The target was a VRR-NUC domain-containing protein from Burkholderiales, possibly a single domain of it.

Target sequence: MRDVEHAMQAAFVRWTSVCRIPEIELSHAVPNGGQRSKATAGRLKAEGVKPGVPDWQWPVARGGYIGLAIEFKSPGEGPTKEQRDRINALQMAGWLAVLCWDWEAASRVVKGYAGMIKLEFS

Starting nanobody, numbered sequentially along the chain: QVQLVESGGALVQPGGSLRLSCAASGFTIIRGDVRWYRQAPGKEREWVAGMLPLFDITSYEDSVKGRFTISRDDARNTVYLQMNSLKPEDTAVYYCNVWYRGEYWGQGTQVTVSS

Co-folded model of the target and the binder:
């Protein structure tokens, strides 16, 4: 993960810890970055780690979507091919999968998503 | 056919204004992650502004903040970049980029700011 993108995601995650949105604790990060040895990368691949998975996921259903996925990018950068392919696949599977330019934009996406109609369980 | 067509680029004097358009055909642009980029001669392409229309979210690169405004017209399936107080440093080819079930680029429109 690039230093700029790390700072964005870290600020966003700190915000999620205090935002008091119901069910936000069901969200999780996906560790896609950082330096890895060849041995570590090989072990993670064997364990099913895949390239291009969005940085952060909230697997709760709202407004006809089955989950929210956010990829953090600094301004001026687009997704890699692997990120594009994964985001497209998630969208086709019913996820709201988006890119965010800064952590405040991501927080507004989460608030908007959280305000959509919930699937009721009885 | 899926297409993005930019228009509105022109030669203008410093301090002038232009509005760029990005018209989409073959899909609904409003559901996309919409961005404007620019590329000056001999430089790398840089992001200028972005919009997530579904959430009415906009963002801007620092050097254009307060001068440029991204907006949309849902009926025309079009996104706009209103550029005010133009400077010679804004001279570039401006590109529309949309992400929605694939990534799409327009051909670019030339903006030239000089006396």
């Amino acid at each position: 993960m690039r230093d700029v993108e790390h700072a964005m995601q870290a600020a966003f995650v700190r915000w999620t810890s205090v935002c008091r949105i119901p069910e936000i604790e069901l969200s999780h990060a996906v560790p896609n970055g950082g330096q890895r040895s060849k041995a570590t990368a090989g072990r993670l691949k064997a364990e099913g780690v895949k390239p291009g998975v969005p940085d952060w996921q909230w697997p709760v259903a709202r407004g006809g979507y089955i989950g929210l996925a956010i990829e953090f990018k600094s301004p001026g950068e687009g997704p890699t091919k692997e990120q594009r392919d994964r985001i497209n696949a998630l969208q086709m599977a019913g996820w709201l999968a988006v890119l965010c330019w800064d952590w405040e934009a991501a927080s507004r996406v989460v608030k908007g998503y959280a305000g959509m109609i919930k699937l009721e369980f009885s | 056919q899926v297409q993005l067509v930019e228009s509105g680029g022109a030669l203008v004097q410093p301090g002038g204004s232009l509005r760029l358009s990005c018209a989409a055909s073959g899909f609904t642009i409003i559901r996309g992650d919409v961005r404007w980029y620019r590329q000056a001669p001999g430089k790398e392409r840089e992001w200028v502004a972005g919009m997530l229309p579904l959430f009415d979210i906009t963002s801007y690169e620092d050097s254009v903040k307060g001068r440029f405004t991204i907006s949309r017209d849902d009926a025309r399936n079009t996104v706009y970049l209103q550029m005010n107080s133009l400077k010679p440093e804004d001279t570039a080819v401006y590109y529309c980029n949309v992400w929605y079930r694939g990534e799409y680029w327009g051909q670019g429109t030339q903006v030239t700011v000089s006396s």

All structures and binding effects here were computed rather than measured, and may be mistaken.

## Round 1: L52W

L52W enlarged the binder's Leu52, in CDR2, which had no assignable contacts because the starting design lacked a reliable pose. The variant ranked about level with the start and was dropped. Tryptophan left the placement just as uncertain.

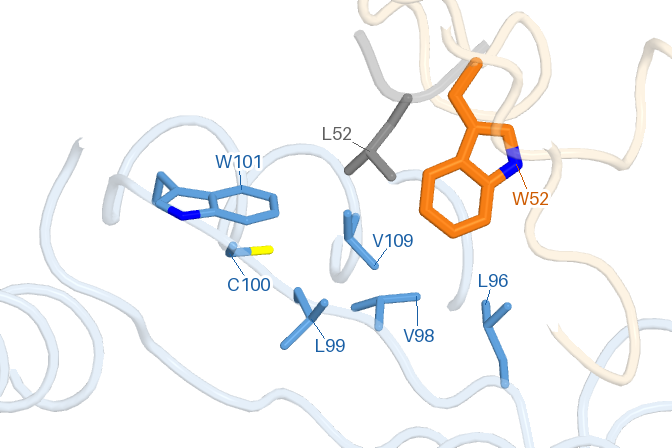
L52W near the target's Leu96, Val98 and Val109, with the old side chain gray, the new one orange and target residues blue. Here and below, any dashes link polar atoms that lie close in one sampled model; a bond that most other predictions lack is treated as absent in the text.

## Round 2: L52I and I57L

L52I and I57L swapped two CDR2 side chains, neither with known partners, for their isomers. The predicted effect was neutral, and the start remained the parent sequence. Rearranging the branching produced no settled pose.

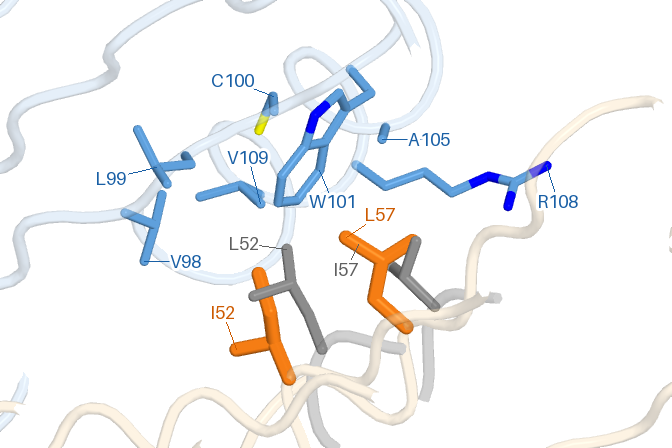
L52I and I57L with the target's Val98, Ala105 and Val109.

## Round 3: D33P and R101G

D33P in CDR1 and R101G in CDR3 removed two charges whose contacts were unknown. The pair ranked lower. With no trustworthy pose before or after, contacts could not explain why.

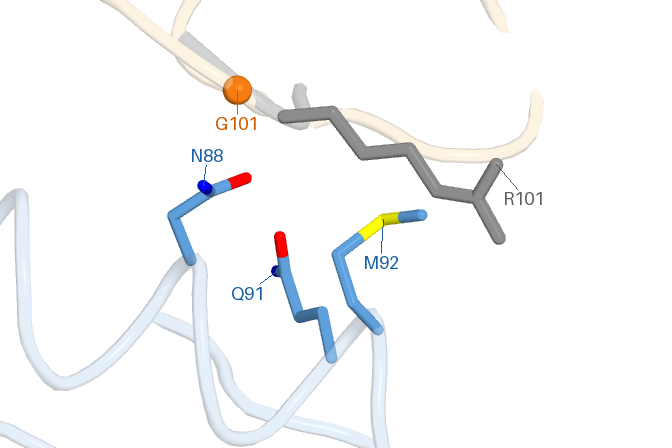
R101G beside the target's Asn88, Gln91 and Met92.

## Round 4: L52W and R101L

L52W returned alongside R101L, still on the unplaced starting design. This variant was predicted to bind worse, and it too lacked a pose. Since L52W alone had been neutral, suspicion fell on replacing Arg101.

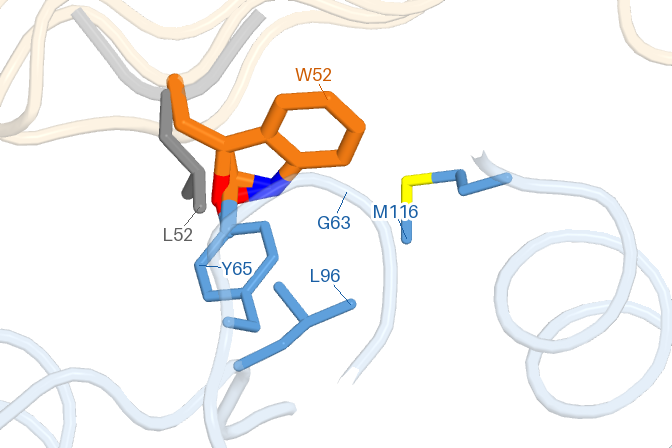
L52W near the target's Tyr65, Leu96 and Met116, with the old binder laid onto the new pose.

## Round 5: D33I and R101L

D33I and R101L made both charged positions hydrophobic, with their original partners still undefined. The predicted effect was negative, and no clear pose emerged. Every loss so far had removed Arg101, though never on its own.

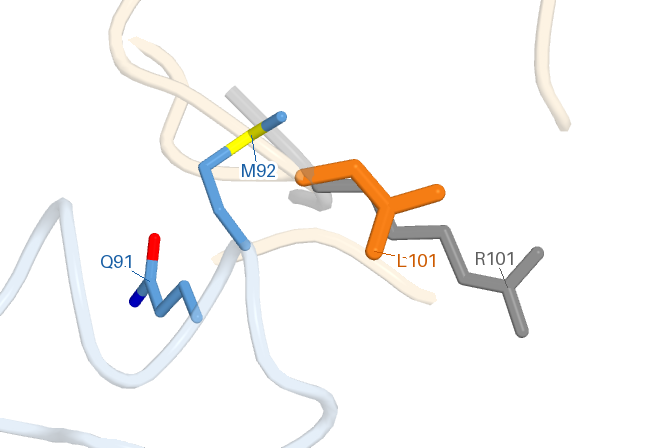
R101L by the target's Gln91 and Met92, with the old binder laid onto the new pose.

## Round 6: I57V

I57V trimmed one carbon from Ile57, a CDR2 residue with no established contacts. The variant ranked higher and became the parent sequence. A credible pose now appeared, with Val57 against the target's Ala105, Arg108 and Val109. These lie along one helix, where a short branched side chain probably fitted more comfortably.

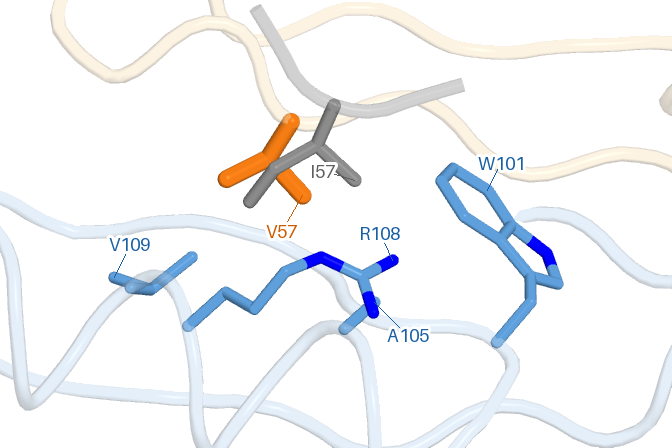
I57V against the target's Ala105, Arg108 and Val109.

## Round 7: F55L and S59N

F55L and S59N both altered CDR2. Phe55 had rested on the target's Leu96, Val109, Gly112, Tyr113 and Met116, while Ser59 grazed its Trp101, Asp102 and Ala105. The pair was predicted to bind more weakly.

Leu55 kept the same partners, and Asn59 hydrogen-bonded to the target's Asp102 and packed on Ala105, which Val57 no longer reached. Leucine may have filled the hydrophobic patch less fully, or asparagine may have displaced Val57.

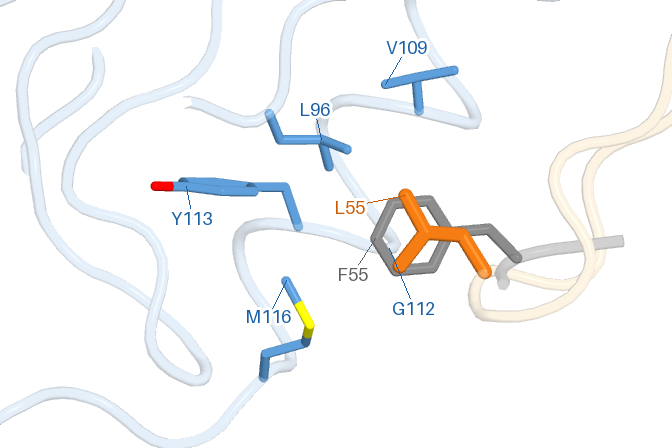
F55L among the target's Leu96, Val109, Gly112, Tyr113 and Met116.

## Round 8: L54D and E103I

L54D charged a CDR2 residue that had leaned on the target's Tyr65, and E103I removed a CDR3 salt bridge to the target's Arg84. The variant ranked far lower, and its pose became unreliable. Either change could have been responsible, as each discarded chemistry suited to its partner.

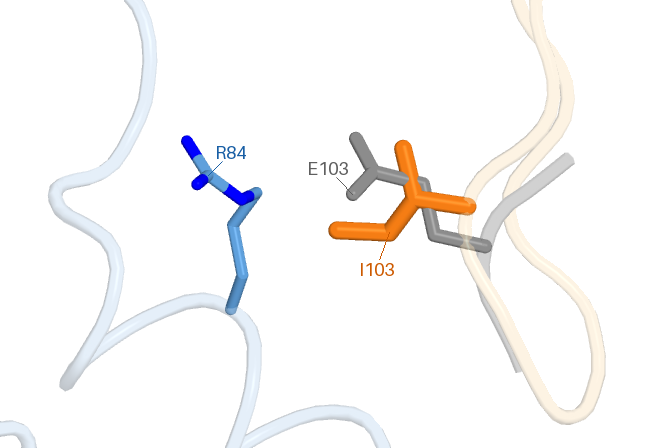
E103I next to the target's Arg84.

## Round 9: F55H

F55H replaced the phenyl ring that covered the target's patch around Val109 and Tyr113. Predicted binding was worse, with no dependable pose. Histidine is smaller and more polar, and was probably costly to bury on this greasy surface.

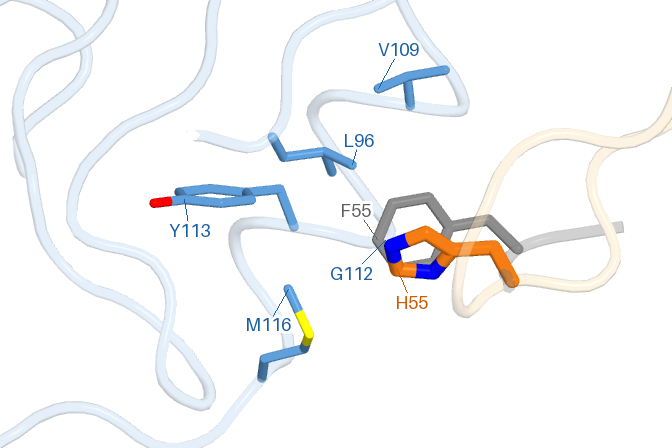
F55H facing the target's Leu96, Val109, Tyr113 and Met116.

## Round 10: D33Y and Y100R

D33Y and Y100R changed two lightly engaged residues: Asp33 had brushed the target's Val98 and Leu99, and Tyr100 its Gln91. The predicted effect was strongly negative. The pose was lost, perhaps through crowding by the new tyrosine or through the added positive charge, which this pair could not distinguish.

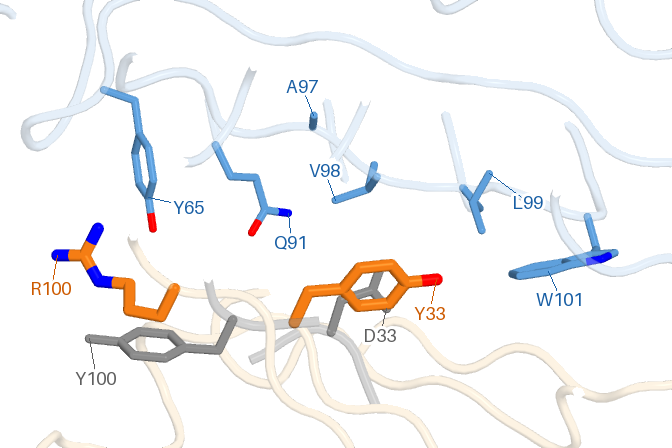
D33Y and Y100R with the target's Gln91, Val98 and Leu99.

## Round 11: F55Y and W99G

F55Y added a hydroxyl to the ring on the hydrophobic patch. W99G removed a CDR3 side chain that had lain across the target's Arg84, Ile87, Asn88 and Gln91. Together they ranked higher and were carried forward.

The binder shifted. Tyr55 kept the target's Val109 and Gly112 and made a backbone hydrogen bond with Arg108, while Gly99 only skimmed Asn88 and Gln91. The binder's Arg35 left the target's Leu99 and Trp101 to hydrogen-bond with Asn88, coming close to the like-charged Arg84. The binder's Trp47 met the target's Glu77, and its Leu52 lost Val109. Removing tryptophan may have relieved crowding, but neither change was tested alone.

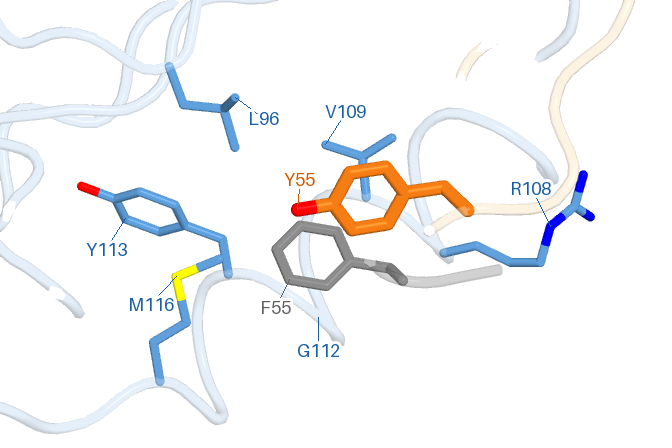
F55Y with the target's Arg108, Val109 and Gly112.

## Round 12: G99L and R101L

G99L and R101L put leucines into CDR3, where Gly99 had skimmed the target's Asn88 and Gln91 and Arg101 had packed on its Tyr65. The variant was predicted to bind much more weakly and had no firm pose. Renewed bulk at 99 and the missing arginine were both plausible causes.

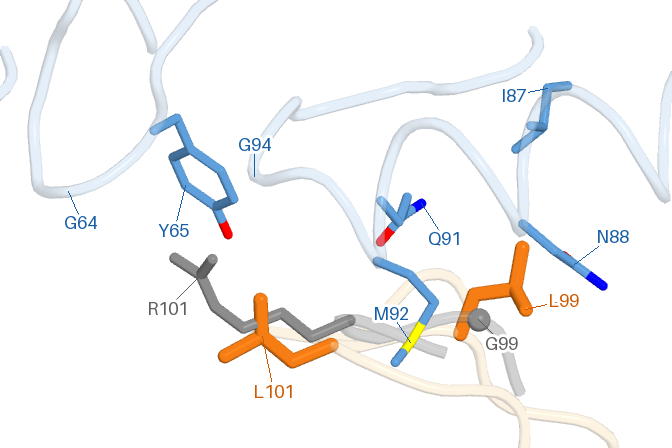
G99L and R101L near the target's Tyr65, Asn88 and Gln91.

## Round 13: L54I

L54I altered a residue that, in the shifted pose, had no consistent contact with the target. It ranked far lower. Ile54 found no lasting partner either, so contacts did not explain the loss. Branching nearer the backbone may have disturbed the loop carrying Tyr55.

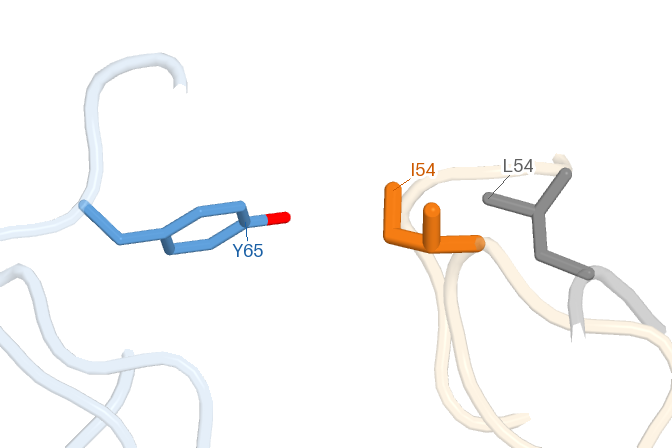
L54I near the target's Tyr65.

## Round 14: G99E and G102L

G99E and G102L gave side chains to two CDR3 glycines that lightly touched the target's Asn88 and Gln91, with Gly102 also reaching Met92. The predicted effect was sharply negative. No reliable pose remained, suggesting that the loop had little room against this helix or needed glycine's flexibility.

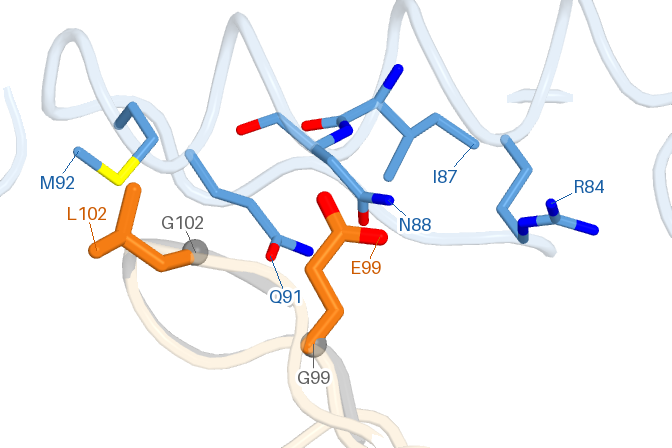
G99E and G102L by the target's Asn88, Gln91 and Met92, with the variant laid onto the earlier pose.

## Round 15: R101K

R101K kept the positive charge of the residue packed against the target's Tyr65. It was predicted to bind far worse, and the pose gave way. Charge alone was evidently insufficient. Arginine's flat guanidinium group may have mattered, which would also fit the losses involving glycine and leucine here.

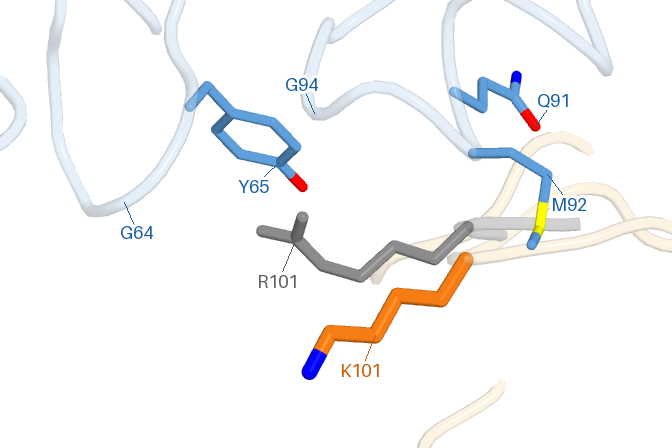
R101K near the target's Tyr65, Gln91 and Met92, with the variant laid onto the earlier pose.

## Round 16: L54I and Y55F

L54I was retried with Y55F. Leu54 had lacked a steady partner, and Tyr55 had engaged the target's Arg108, Val109 and Gly112. The combination ranked higher and became the parent sequence.

The pose moved again, with Phe55 recovering the whole hydrophobic patch and Ile54 grazing the target's Tyr65 and Met116. The binder's Asp33 packed on the target's Val98 and hydrogen-bonded to the Leu99 backbone. Its Arg35 returned to Leu99, giving up Asn88 and the unfavorable approach to Arg84, while its Trp47 left Glu77.

Since L54I alone had ranked far lower, Y55F made the difference in that background, probably because the patch accepted a ring more readily without a hydroxyl. This also hinted that round 11 owed its gain to W99G.

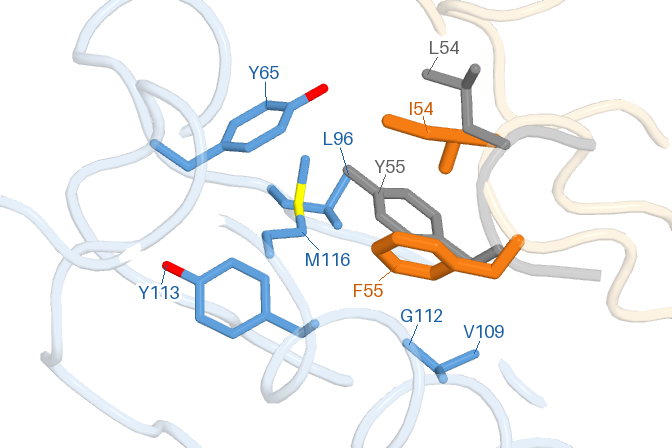
L54I and Y55F with the target's Tyr65, Leu96, Val109 and Met116, with the old binder laid onto the new pose.

## Round 17: F55W and V57S

F55W enlarged the ring on the patch, and V57S made polar the residue lying on the target's Ala105, Arg108 and Val109. The pair ranked far lower, without a convincing pose. Tryptophan may have been too large, or serine too small and polar to maintain the packing.

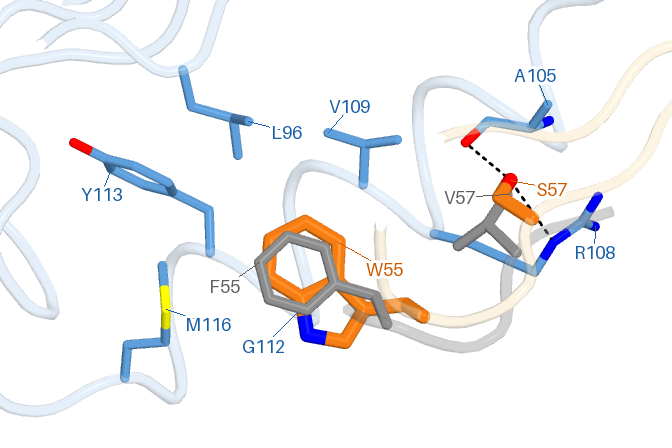
F55W and V57S along the target's Ala105, Arg108, Val109 and Tyr113.

## Round 18: G99S and E103D

G99S added a small side chain where glycine had just reached the target's Gln91, and E103D shortened the acid paired with its Arg84. The variant was predicted to bind more tightly, and both changes were kept.

Ser99 hydrogen-bonded to Gln91, Asp103 preserved the packing and salt bridge with Arg84, and the binder's Arg101 gained packing on Gln91. Serine probably supplied a polar partner without much bulk, though the shorter acid may also have helped.

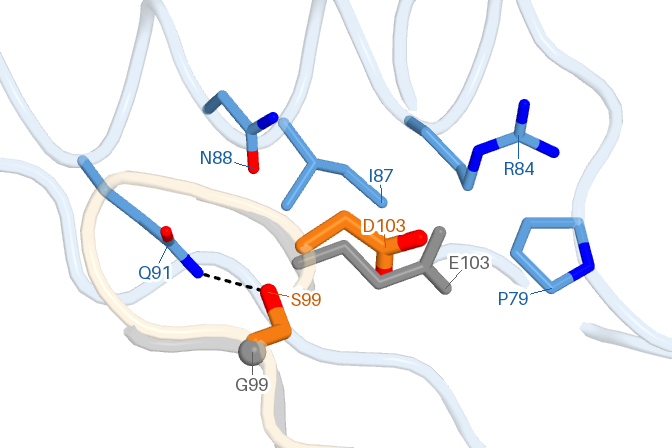
G99S and E103D with the target's Arg84 and Gln91.

## Round 19: L52G and F55Q

L52G removed the side chain resting on the target's Val98 and Val109, and F55Q replaced the ring on the adjoining patch. The predicted effect was strongly negative. No secure pose survived, most likely because so much hydrophobic contact disappeared at once.

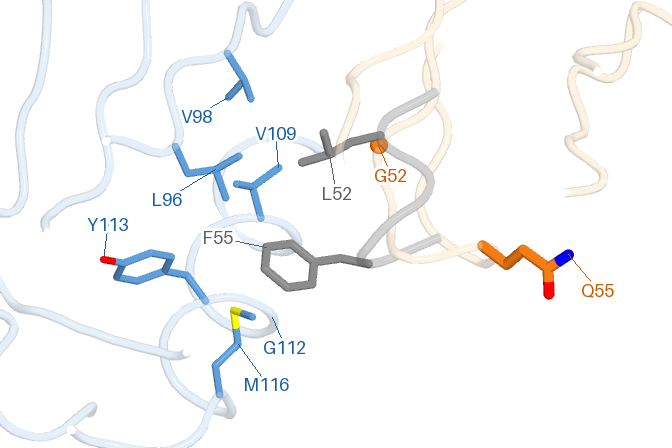
L52G and F55Q by the target's Leu96, Val98 and Val109, with the variant laid onto the earlier pose.

## What the target wants

The best design came from round 18 and carried L54I, I57V, W99S and E103D. It ranked far higher than the start and had a confidently predicted interface.

Final sequence: QVQLVESGGALVQPGGSLRLSCAASGFTIIRGDVRWYRQAPGKEREWVAGMLPIFDVTSYEDSVKGRFTISRDDARNTVYLQMNSLKPEDTAVYYCNVSYRGDYWGQGTQVTVSS

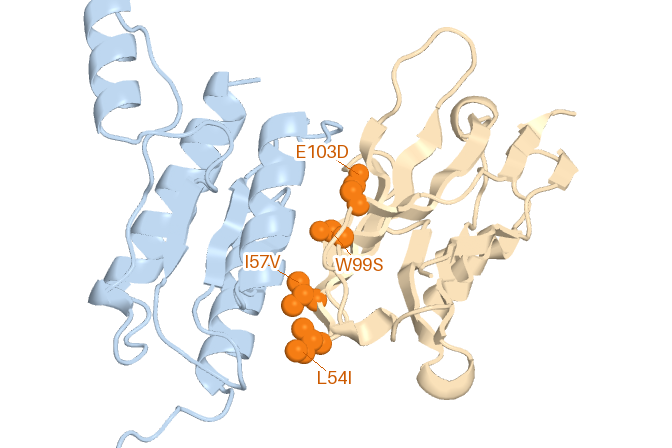
The final complex, with the target pale blue, the binder pale orange and side chains that differ from the start as orange spheres.

The predictions favor a hydrophobic CDR2 gathered around the target's Val109. The binder's Phe55 covered the patch extending to Leu96, Tyr113 and Met116, with Leu52 beside it on Val98 and a compact Val57 against Ala105 and Arg108.

In CDR3 they favor a small polar residue at 99 for the target's Gln91, arginine at 101 against Gln91 and Met92, and an acid at 103 for Arg84. Gly102 added a backbone hydrogen bond with the target's Asn88.

Supporting contacts came from the binder's Asp33 and Arg35, on the target's Val98, Leu99 and Trp101. Framework residues Tyr37, Glu46 and Trp47 met the target's loop at Gly76 and Gly78, and the binder's Thr58 made a backbone hydrogen bond with Arg108.

The predictions argue against histidine at 55 and against replacing Arg101, even with lysine. Less certainly, because these changes came in pairs, they disfavor polar residues on the CDR2 packing face, bulk at 99 or 102, and loss of the acid at 103. Position 54 called for caution, since isoleucine there fared well only beside Phe55.